Engineer: The target is an IrrE N-terminal-like domain-containing protein from Bacillota.

Target sequence: MQGKIDIDRLFFWTDLFGIKVVFRNLRPGLLGSADAWRKIITLDESLRDRPRLMKCVLAEEIGHILYPPRPGHIRYHSTGFWETEYLERSHLKVIVAQDERKALTWATGVLIPDVEFWRAIGEKHNTIYKLADYFEVEDWFVWIKIGYIRRKASNQGQRLKWRDIIRR

Starting minibinder: MSEEEKKLLKEAKKLKNPELKIAYVIYKISLAVPDESDDSDEDKKADERIILKYFKAVLKKLKKIEAQ

In silico complex, binder last:
């Protein structure tokens, strides 16, 4: 991929997609929301001062526009964490609907492409914090990417532990 | 590959905008997401149609930028 995707390029891509982005004071625990019908992304005002977090949240919300949630599913967005089974070492559990998984797979795929992920590992950017700095994303976002890597390996019959991917 | 997708890719190959290379990579990522999912074939095709719609609009805007 040509160059790193920064926040400005991501906003350029919302324009290319015809997505309007607005900032509002959202309810506590909510950093972003997406209306796929109207093609509007709403970002919490607090993100203006947190560009790395904004990049992660914006990428996920674009994913929700491209892969809209099915009716009746409840989506949770809070201060950089989701309840899922993928964060075994952080003692966090996030329940993720299938539609939420597609949006996060897209967001992590775009901001942390598989080829670049393994290249960074090979170049000794092989801890959570080193990877987060390398890709200019939040550490929880890197953990989501690792979860995706592990799921792809499992789908191919390989049990891949996080210690096989990154070091402490 | 649908006839609509073939036409889209043919038009994309005519462009020389350097952003197009990134657009192609993002397009492939976008199609891989539903393809790798556990969704029904019907749901996967619905996602593909949405992705094609967005990338038609992307190419139209990139054509305008290149003409400048």
């Amino acid at each position: 991929m040509q160059g790193k995707i920064d926040i400005d390029r991501l906003f350029f891509w919302t324009d290319l997609f015809g997505i309007k982005v607005v900032f509002r004071n959202l309810r506590p625990g909510l950093l972003g929301s997406a209306d796929a019908w109207r093609k509007i992304i709403t970002l919490d005002e607090s993100l203006r001062d947190r560009p790395r977090l904004m990049k992660c949240v914006l990428a996920e919300e674009i994913g929700h526009i491209l892969y809209p949630p099915r009716p009746g599913h409840i989506r949770y967005h809070s201060t950089g964490f989701w309840e899922t089974e993928y964060l075994e070492r952080s003692h966090l559990k996030v329940i993720v609907a299938q539609d939420e998984r597609k949006a996060l797979t897209w967001a992590t795929g775009v901001l942390i492409p598989d080829v670049e992920f393994w290249r960074a590992i090979g170049e000794k950017h092989n801890t959570i914090y080193k990877l987060a700095d390398y890709f200019e994303v939040e550490d929880w976002f890197v953990w989501i990417k690792i979860g995706y890597i592990r799921r792809k390996a499992s789908n191919q019959g390989q049990r891949l532990k996080w210690r096989d991917i990154i070091r402490r | 590959m649908s006839e609509e997708e073939k036409k889209l890719l043919k038009e994309a190959k005519k462009l020389k905008n350097p952003e197009l290379k990134i657009a192609y990579v993002i397009y492939k990522i976008s199609l891989a997401v539903p393809d790798e999912s556990d969704d029904s074939d019907e749901d996967k095709k619905a996602d593909e149609r949405i992705i094609l719609k967005y990338f038609k609009a992307v190419l139209k805007k990139l054509k305008k930028i290149e003409a400048q």

All structures and outcomes here are computed, not measured.

What does I26A do to the binder?

Analyst: Ile26, in helix 2, rests against the target's Trp13. The variant comes out far behind in the prediction, with no reliable placement on the target. Alanine probably covers too little of the tryptophan ring.

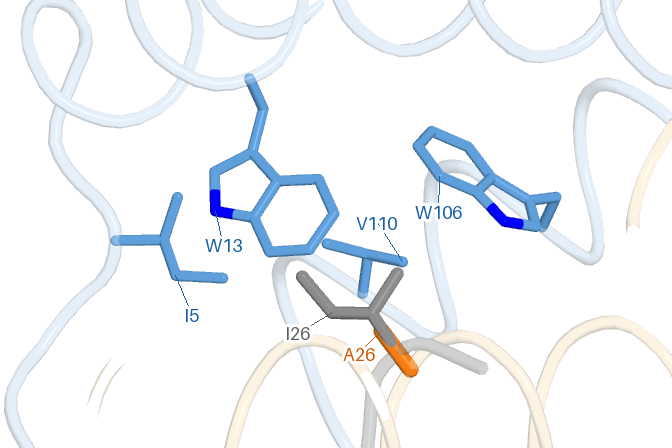
I26A overlaid on the template's pose, with the old side chain gray, the new one orange, and target residues including Trp13 and Trp106 blue. Each close-up shows one of several predicted models, with close polar atoms joined by dashes; the description keeps to bonds found in a majority of the models.

Engineer: And I51F, in helix 3?

Analyst: Ile51 touches the target's Leu66 and Tyr67. The substitution is predicted to be strongly deleterious, leaving the binding mode uncertain. Phenylalanine is also hydrophobic, so its size or shape is the likelier problem.

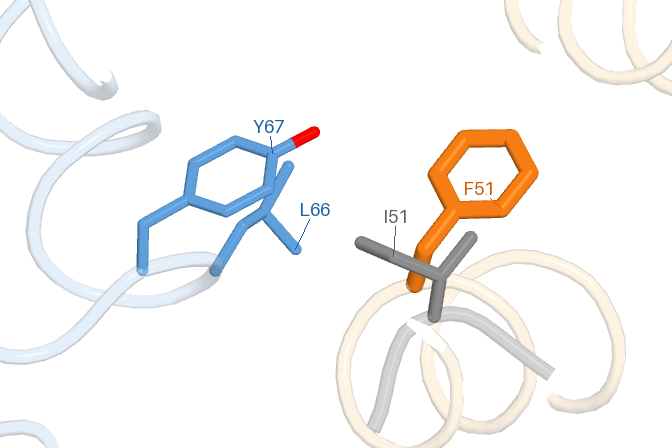
I51F overlaid on the template's pose, beside target Leu66 and Tyr67.

Engineer: What about S30M?

Analyst: Ser30, in helix 2, hydrogen-bonds to the target's Trp106 and makes a backbone hydrogen bond with Tyr67. By the model, the variant is much less likely to bind, and no dependable complex emerges. Methionine lacks the hydroxyl and may crowd this spot.

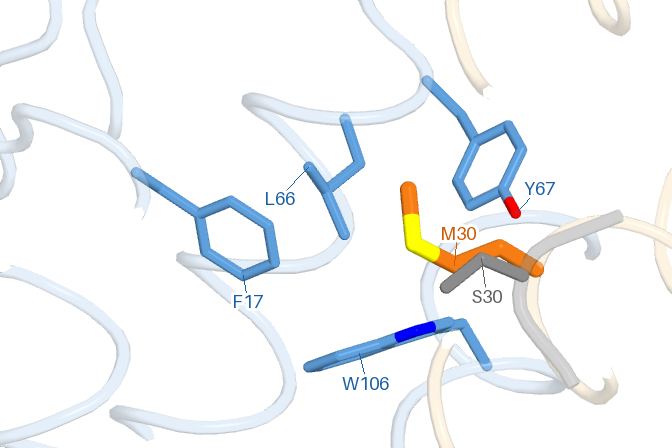
S30M with target Leu66, Tyr67 and Trp106.

Engineer: Suppose I22S, S30A and Y54I come together.

Analyst: Besides Ser30, that replaces Ile22, which lies against the target's Arg9 and Trp13, and Tyr54, which meets its Phe17, Lys39, Ile65 and Leu66. The prediction puts this variant far behind, without a settled position. Lost packing and a lost hydroxyl could both contribute.

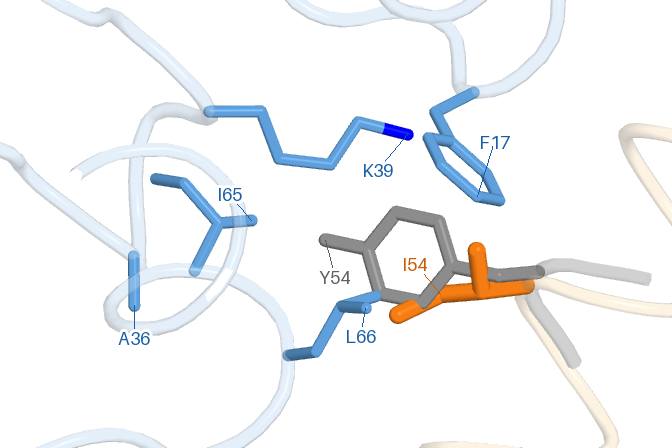
Y54I overlaid on the template's pose, near target Phe17, Lys39, Ile65 and Leu66.

Engineer: How does I22Y fare?

Analyst: It replaces the same isoleucine beside the target's Arg9 and Trp13, and is predicted to be deleterious. Tyrosine keeps those partners and adds Ile5, but the binder's distant Glu36 loses its hydrogen bond to the target's Tyr148. The ring may shift how the helix sits.

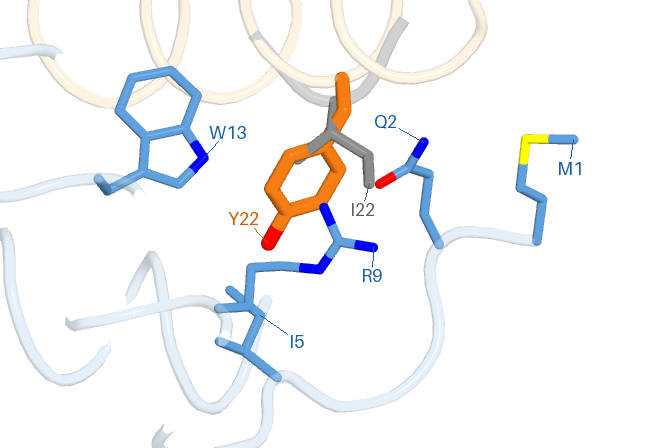
I22Y with target Ile5, Arg9 and Trp13.

Engineer: What of E19S, I22T and L62H?

Analyst: Glu19 forms a salt bridge with the target's Arg9, touches Phe12 and hydrogen-bonds to Trp13. The binder's Ile22 also meets Trp13, and its Leu62 contacts Leu16. This variant is far less likely to bind, by the model, which cannot place it reliably. Added polarity may suit this largely hydrophobic patch poorly, though no one substitution can be blamed.

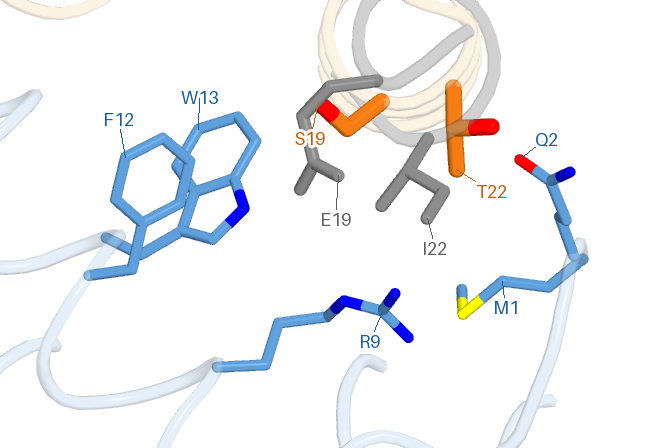
E19S and I22T overlaid on the template's pose, near target Arg9, Phe12 and Trp13.

Engineer: And A23S?

Analyst: Ala23, in helix 2, sits against the target's Trp13. Serine is predicted to be highly deleterious, and the docking becomes uncertain. Its hydroxyl may be buried without a partner, and it also favors helices less than alanine does.

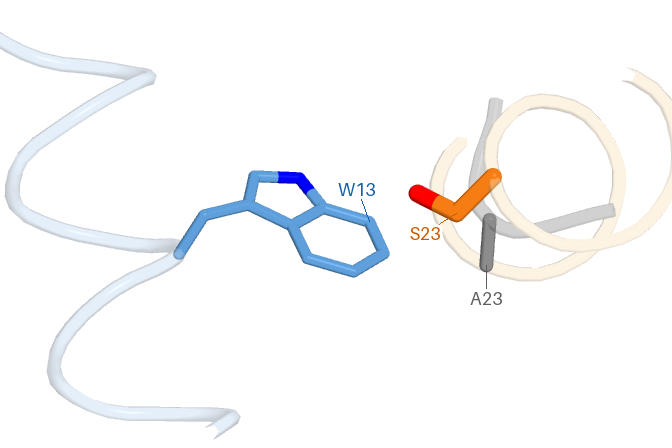
A23S overlaid on the template's pose, beside target Trp13.

Engineer: What happens with V33K, Y54R and F55Y?

Analyst: Val33 nestles among the target's Tyr67, Lys102, Thr105 and Trp106. The binder's Tyr54 and Phe55 both meet Phe17, and Phe55 also touches Trp13. The variant falls far behind in the prediction, with no trustworthy arrangement. Positive charges near the target's Lys102 and Lys39 are plausible causes, but the effects cannot be separated.

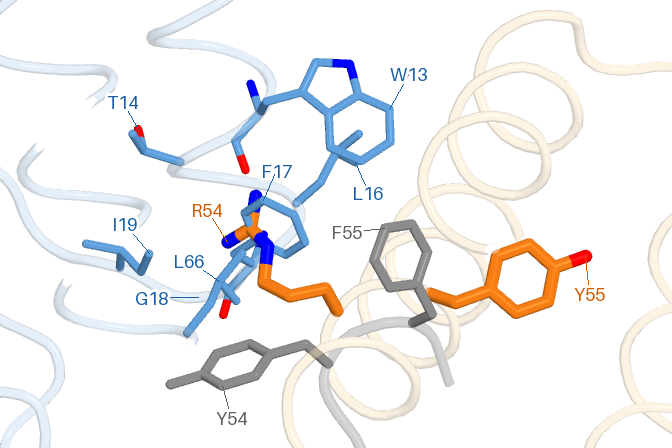
Y54R and F55Y overlaid on the template's pose, near target Trp13, Phe17 and Leu66.

Engineer: Take E19Y, E36R and V58P.

Analyst: The glutamates pair with the target's Arg9 and Tyr148, respectively, while Val58 contacts its Trp13, Leu16 and Phe17. The model finds binding much less likely and gives no credible complex. Proline may disrupt helix 3, although losing either carboxylate could also matter.

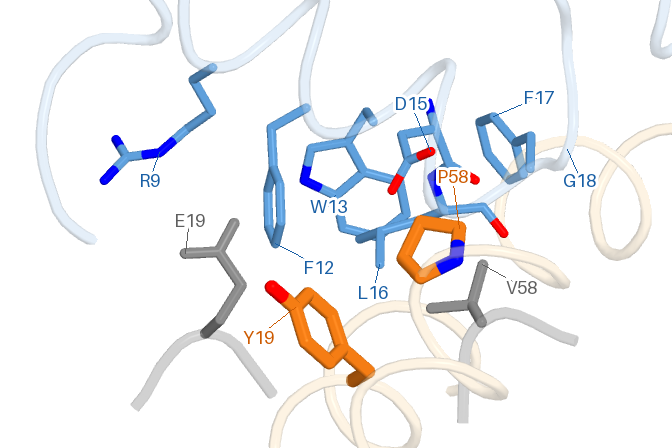
E19Y and V58P overlaid on the template's pose, near target Arg9, Trp13, Leu16 and Phe17.

Engineer: How about I22S, A23G and V25A?

Analyst: Ile22 and Ala23 lean on the target's Trp13, and Val25 on its Met1. The combination is predicted to be strongly deleterious, leaving the binder's position unresolved. Together they probably strip hydrophobic surface from helix 2, and glycine may loosen it.

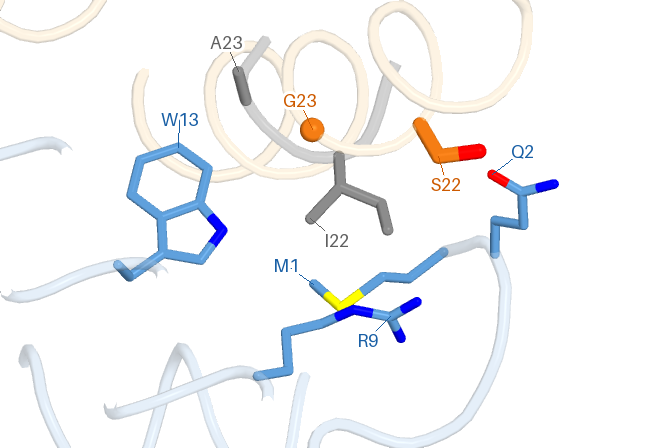
I22S and A23G overlaid on the template's pose, near target Met1, Arg9 and Trp13.

Engineer: What do P34N, D35E and D47Y do?

Analyst: Pro34 touches the target's Tyr67, Asp35 has no lasting partner, and Asp47, in helix 3, forms a salt bridge with the target's Lys102. This variant comes out ahead in the prediction and becomes the template.

Tyr47 lies against the target's Tyr67, Pro68 and Lys102 and hydrogen-bonds to the Pro68 backbone. Asn34 only grazes Tyr67, and Glu35 stays uninvolved. Elsewhere, the binder's Ser37 meets Lys102 and its Lys61 gains a salt bridge with Asp15, while its Asp39 loses one with Arg70. Tyrosine's mix of packing and hydrogen bonding is a plausible explanation, but its effect is not isolated.

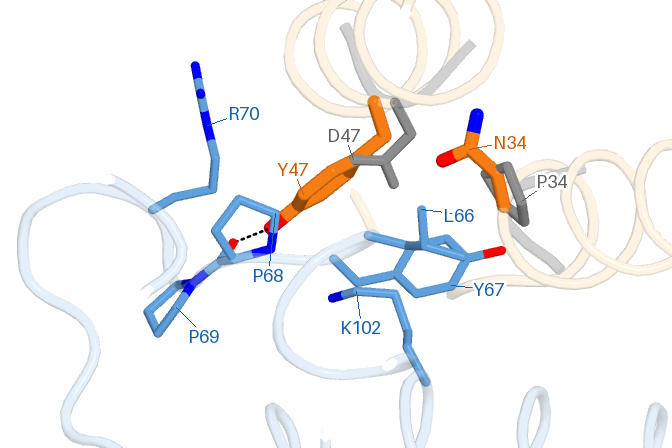
D47Y and P34N with target Tyr67, Pro68, Arg70 and Lys102.

Engineer: On that template, what about E19M, Y47M and K61F?

Analyst: Glu19 engages the target's Arg9, Phe12 and Trp13, Tyr47 has the contacts just described, and Lys61 meets the target's Asp15 and Leu16. The variant is much less likely to bind, by the model, and its placement is unreliable. None of the new side chains can reproduce the old polar bonds, which may explain the combined result.

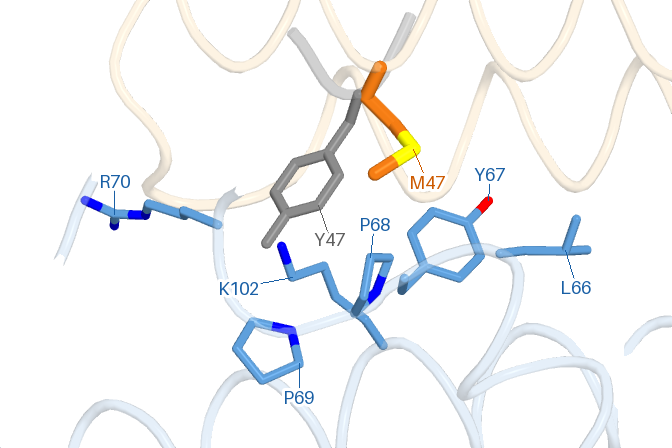
Y47M with target Tyr67, Pro68 and Lys102.

Engineer: And Y27I?

Analyst: Tyr27, in helix 2, has no consistent contact with the target. The substitution is predicted to be beneficial, so it joins the template. Ile27 has no such contact either, but other binder residues shift. Leu20 and Leu62 gain the target's Phe12, and Lys61 hydrogen-bonds to the Leu16 backbone. Glu19 loses Phe12 and its hydrogen bond to Trp13, and Ile26 loses a contact with Trp106. The helices may settle differently, though these contacts do not clearly explain the gain.

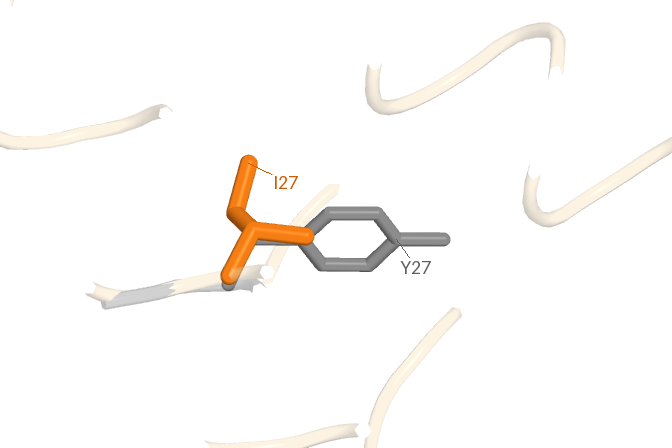
Y27I, with no target residue close enough to be drawn.

Engineer: What does Y54I do alone?

Analyst: Tyr54 spans the target's Phe17, Lys39, Ile65 and Leu66. The variant ends up behind the template in the prediction. Isoleucine keeps Phe17 and Leu66 but loses the others, even as the binder's Ile29 gains Trp106. It seems too short to cover this patch.

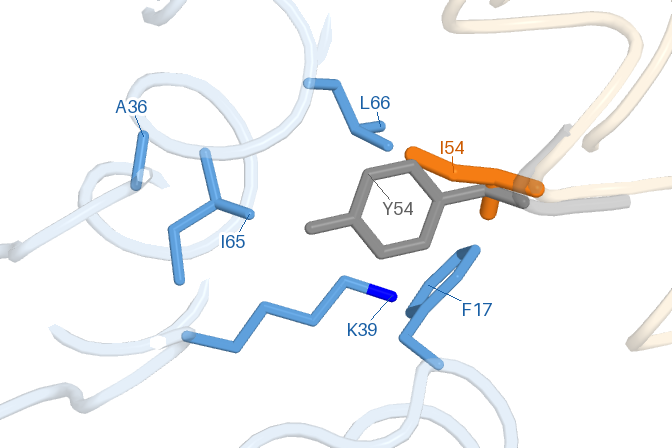
Y54I with target Phe17, Lys39, Ile65 and Leu66.

Engineer: Consider I22S, I26A and I29T.

Analyst: In this template, Ile22 touches the target's Met1, Ile5 and Trp13, Ile26 its Trp13, and Ile29 its Gly109 and Val110. The set is predicted to be markedly deleterious. Ser22 keeps only Trp13, through a hydrogen bond. Ala26 still touches that ring, Thr29 keeps its partners and adds Trp106, and the binder's Tyr54 loses Ile65. Smaller side chains probably bury less hydrophobic surface even where contacts survive.

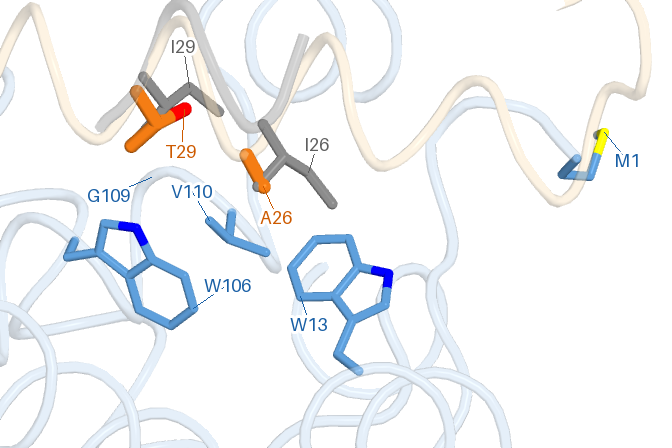
I29T and I26A with target Trp13, Trp106, Gly109 and Val110.

Engineer: And V25F, Y54I and A57L?

Analyst: Val25 contacts the target's Met1, Tyr54 covers the patch around its Phe17, and Ala57 has no regular partner. This variant comes out far behind in the prediction. Phe25 keeps Met1 and adds Pro113, Leu57 finds no partner, and Ile54 again loses Lys39 and Ile65. The drop exceeds that of Y54I alone, suggesting a further cost from V25F or A57L that the contacts do not explain.

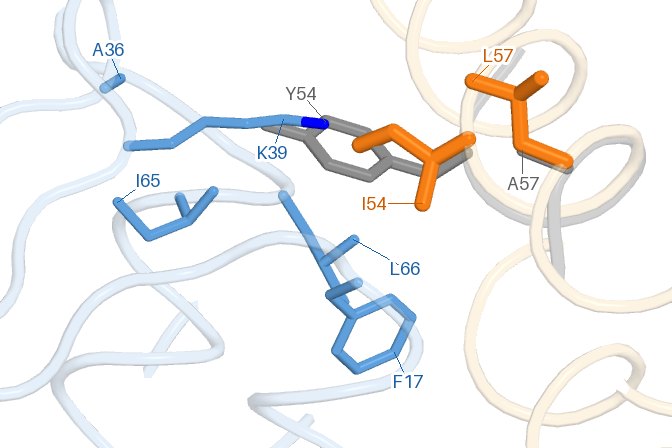
Y54I and A57L with target Phe17, Lys39, Ile65 and Leu66.

Engineer: Which design is best overall?

Analyst: The one carrying Y27I, P34N, D35E and D47Y. It comes out far ahead of the start in the prediction, with a confidently modelled interface.

Final sequence: MSEEEKKLLKEAKKLKNPELKIAYVIIKISLAVNEESDDSDEDKKAYERIILKYFKAVLKKLKKIEAQ

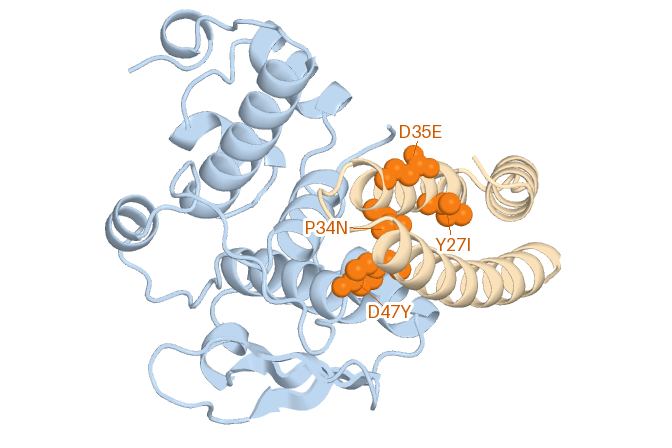
The final complex, with the target pale blue, the binder pale orange, and side chains that differ from the start as orange spheres.

Engineer: What does this target want from a binder?

Analyst: The predictions favor closely fitted hydrophobic side chains on helices 2 and 3. The binder's Ile22, Ala23 and Ile26 cover the target's Trp13, Ile51 fits against its Tyr67, and Tyr54 stretches across its Phe17, Lys39, Ile65 and Leu66. Small, polar Ser30 suits the site by the target's Tyr67 and Trp106. The binder's Ile29, Val33, Phe55, Val58 and Leu62 extend the hydrophobic face, though they change only in combinations.

The favored design also has tyrosine at binder position 47 beside the target's Pro68, acidic residues near its Arg70 and Lys102, and isoleucine at binder position 27, outside the interface. The predictions argue against shrinking positions 26 or 54, adding bulk at 22, 30 or 51, and putting polar groups against the target's Trp13.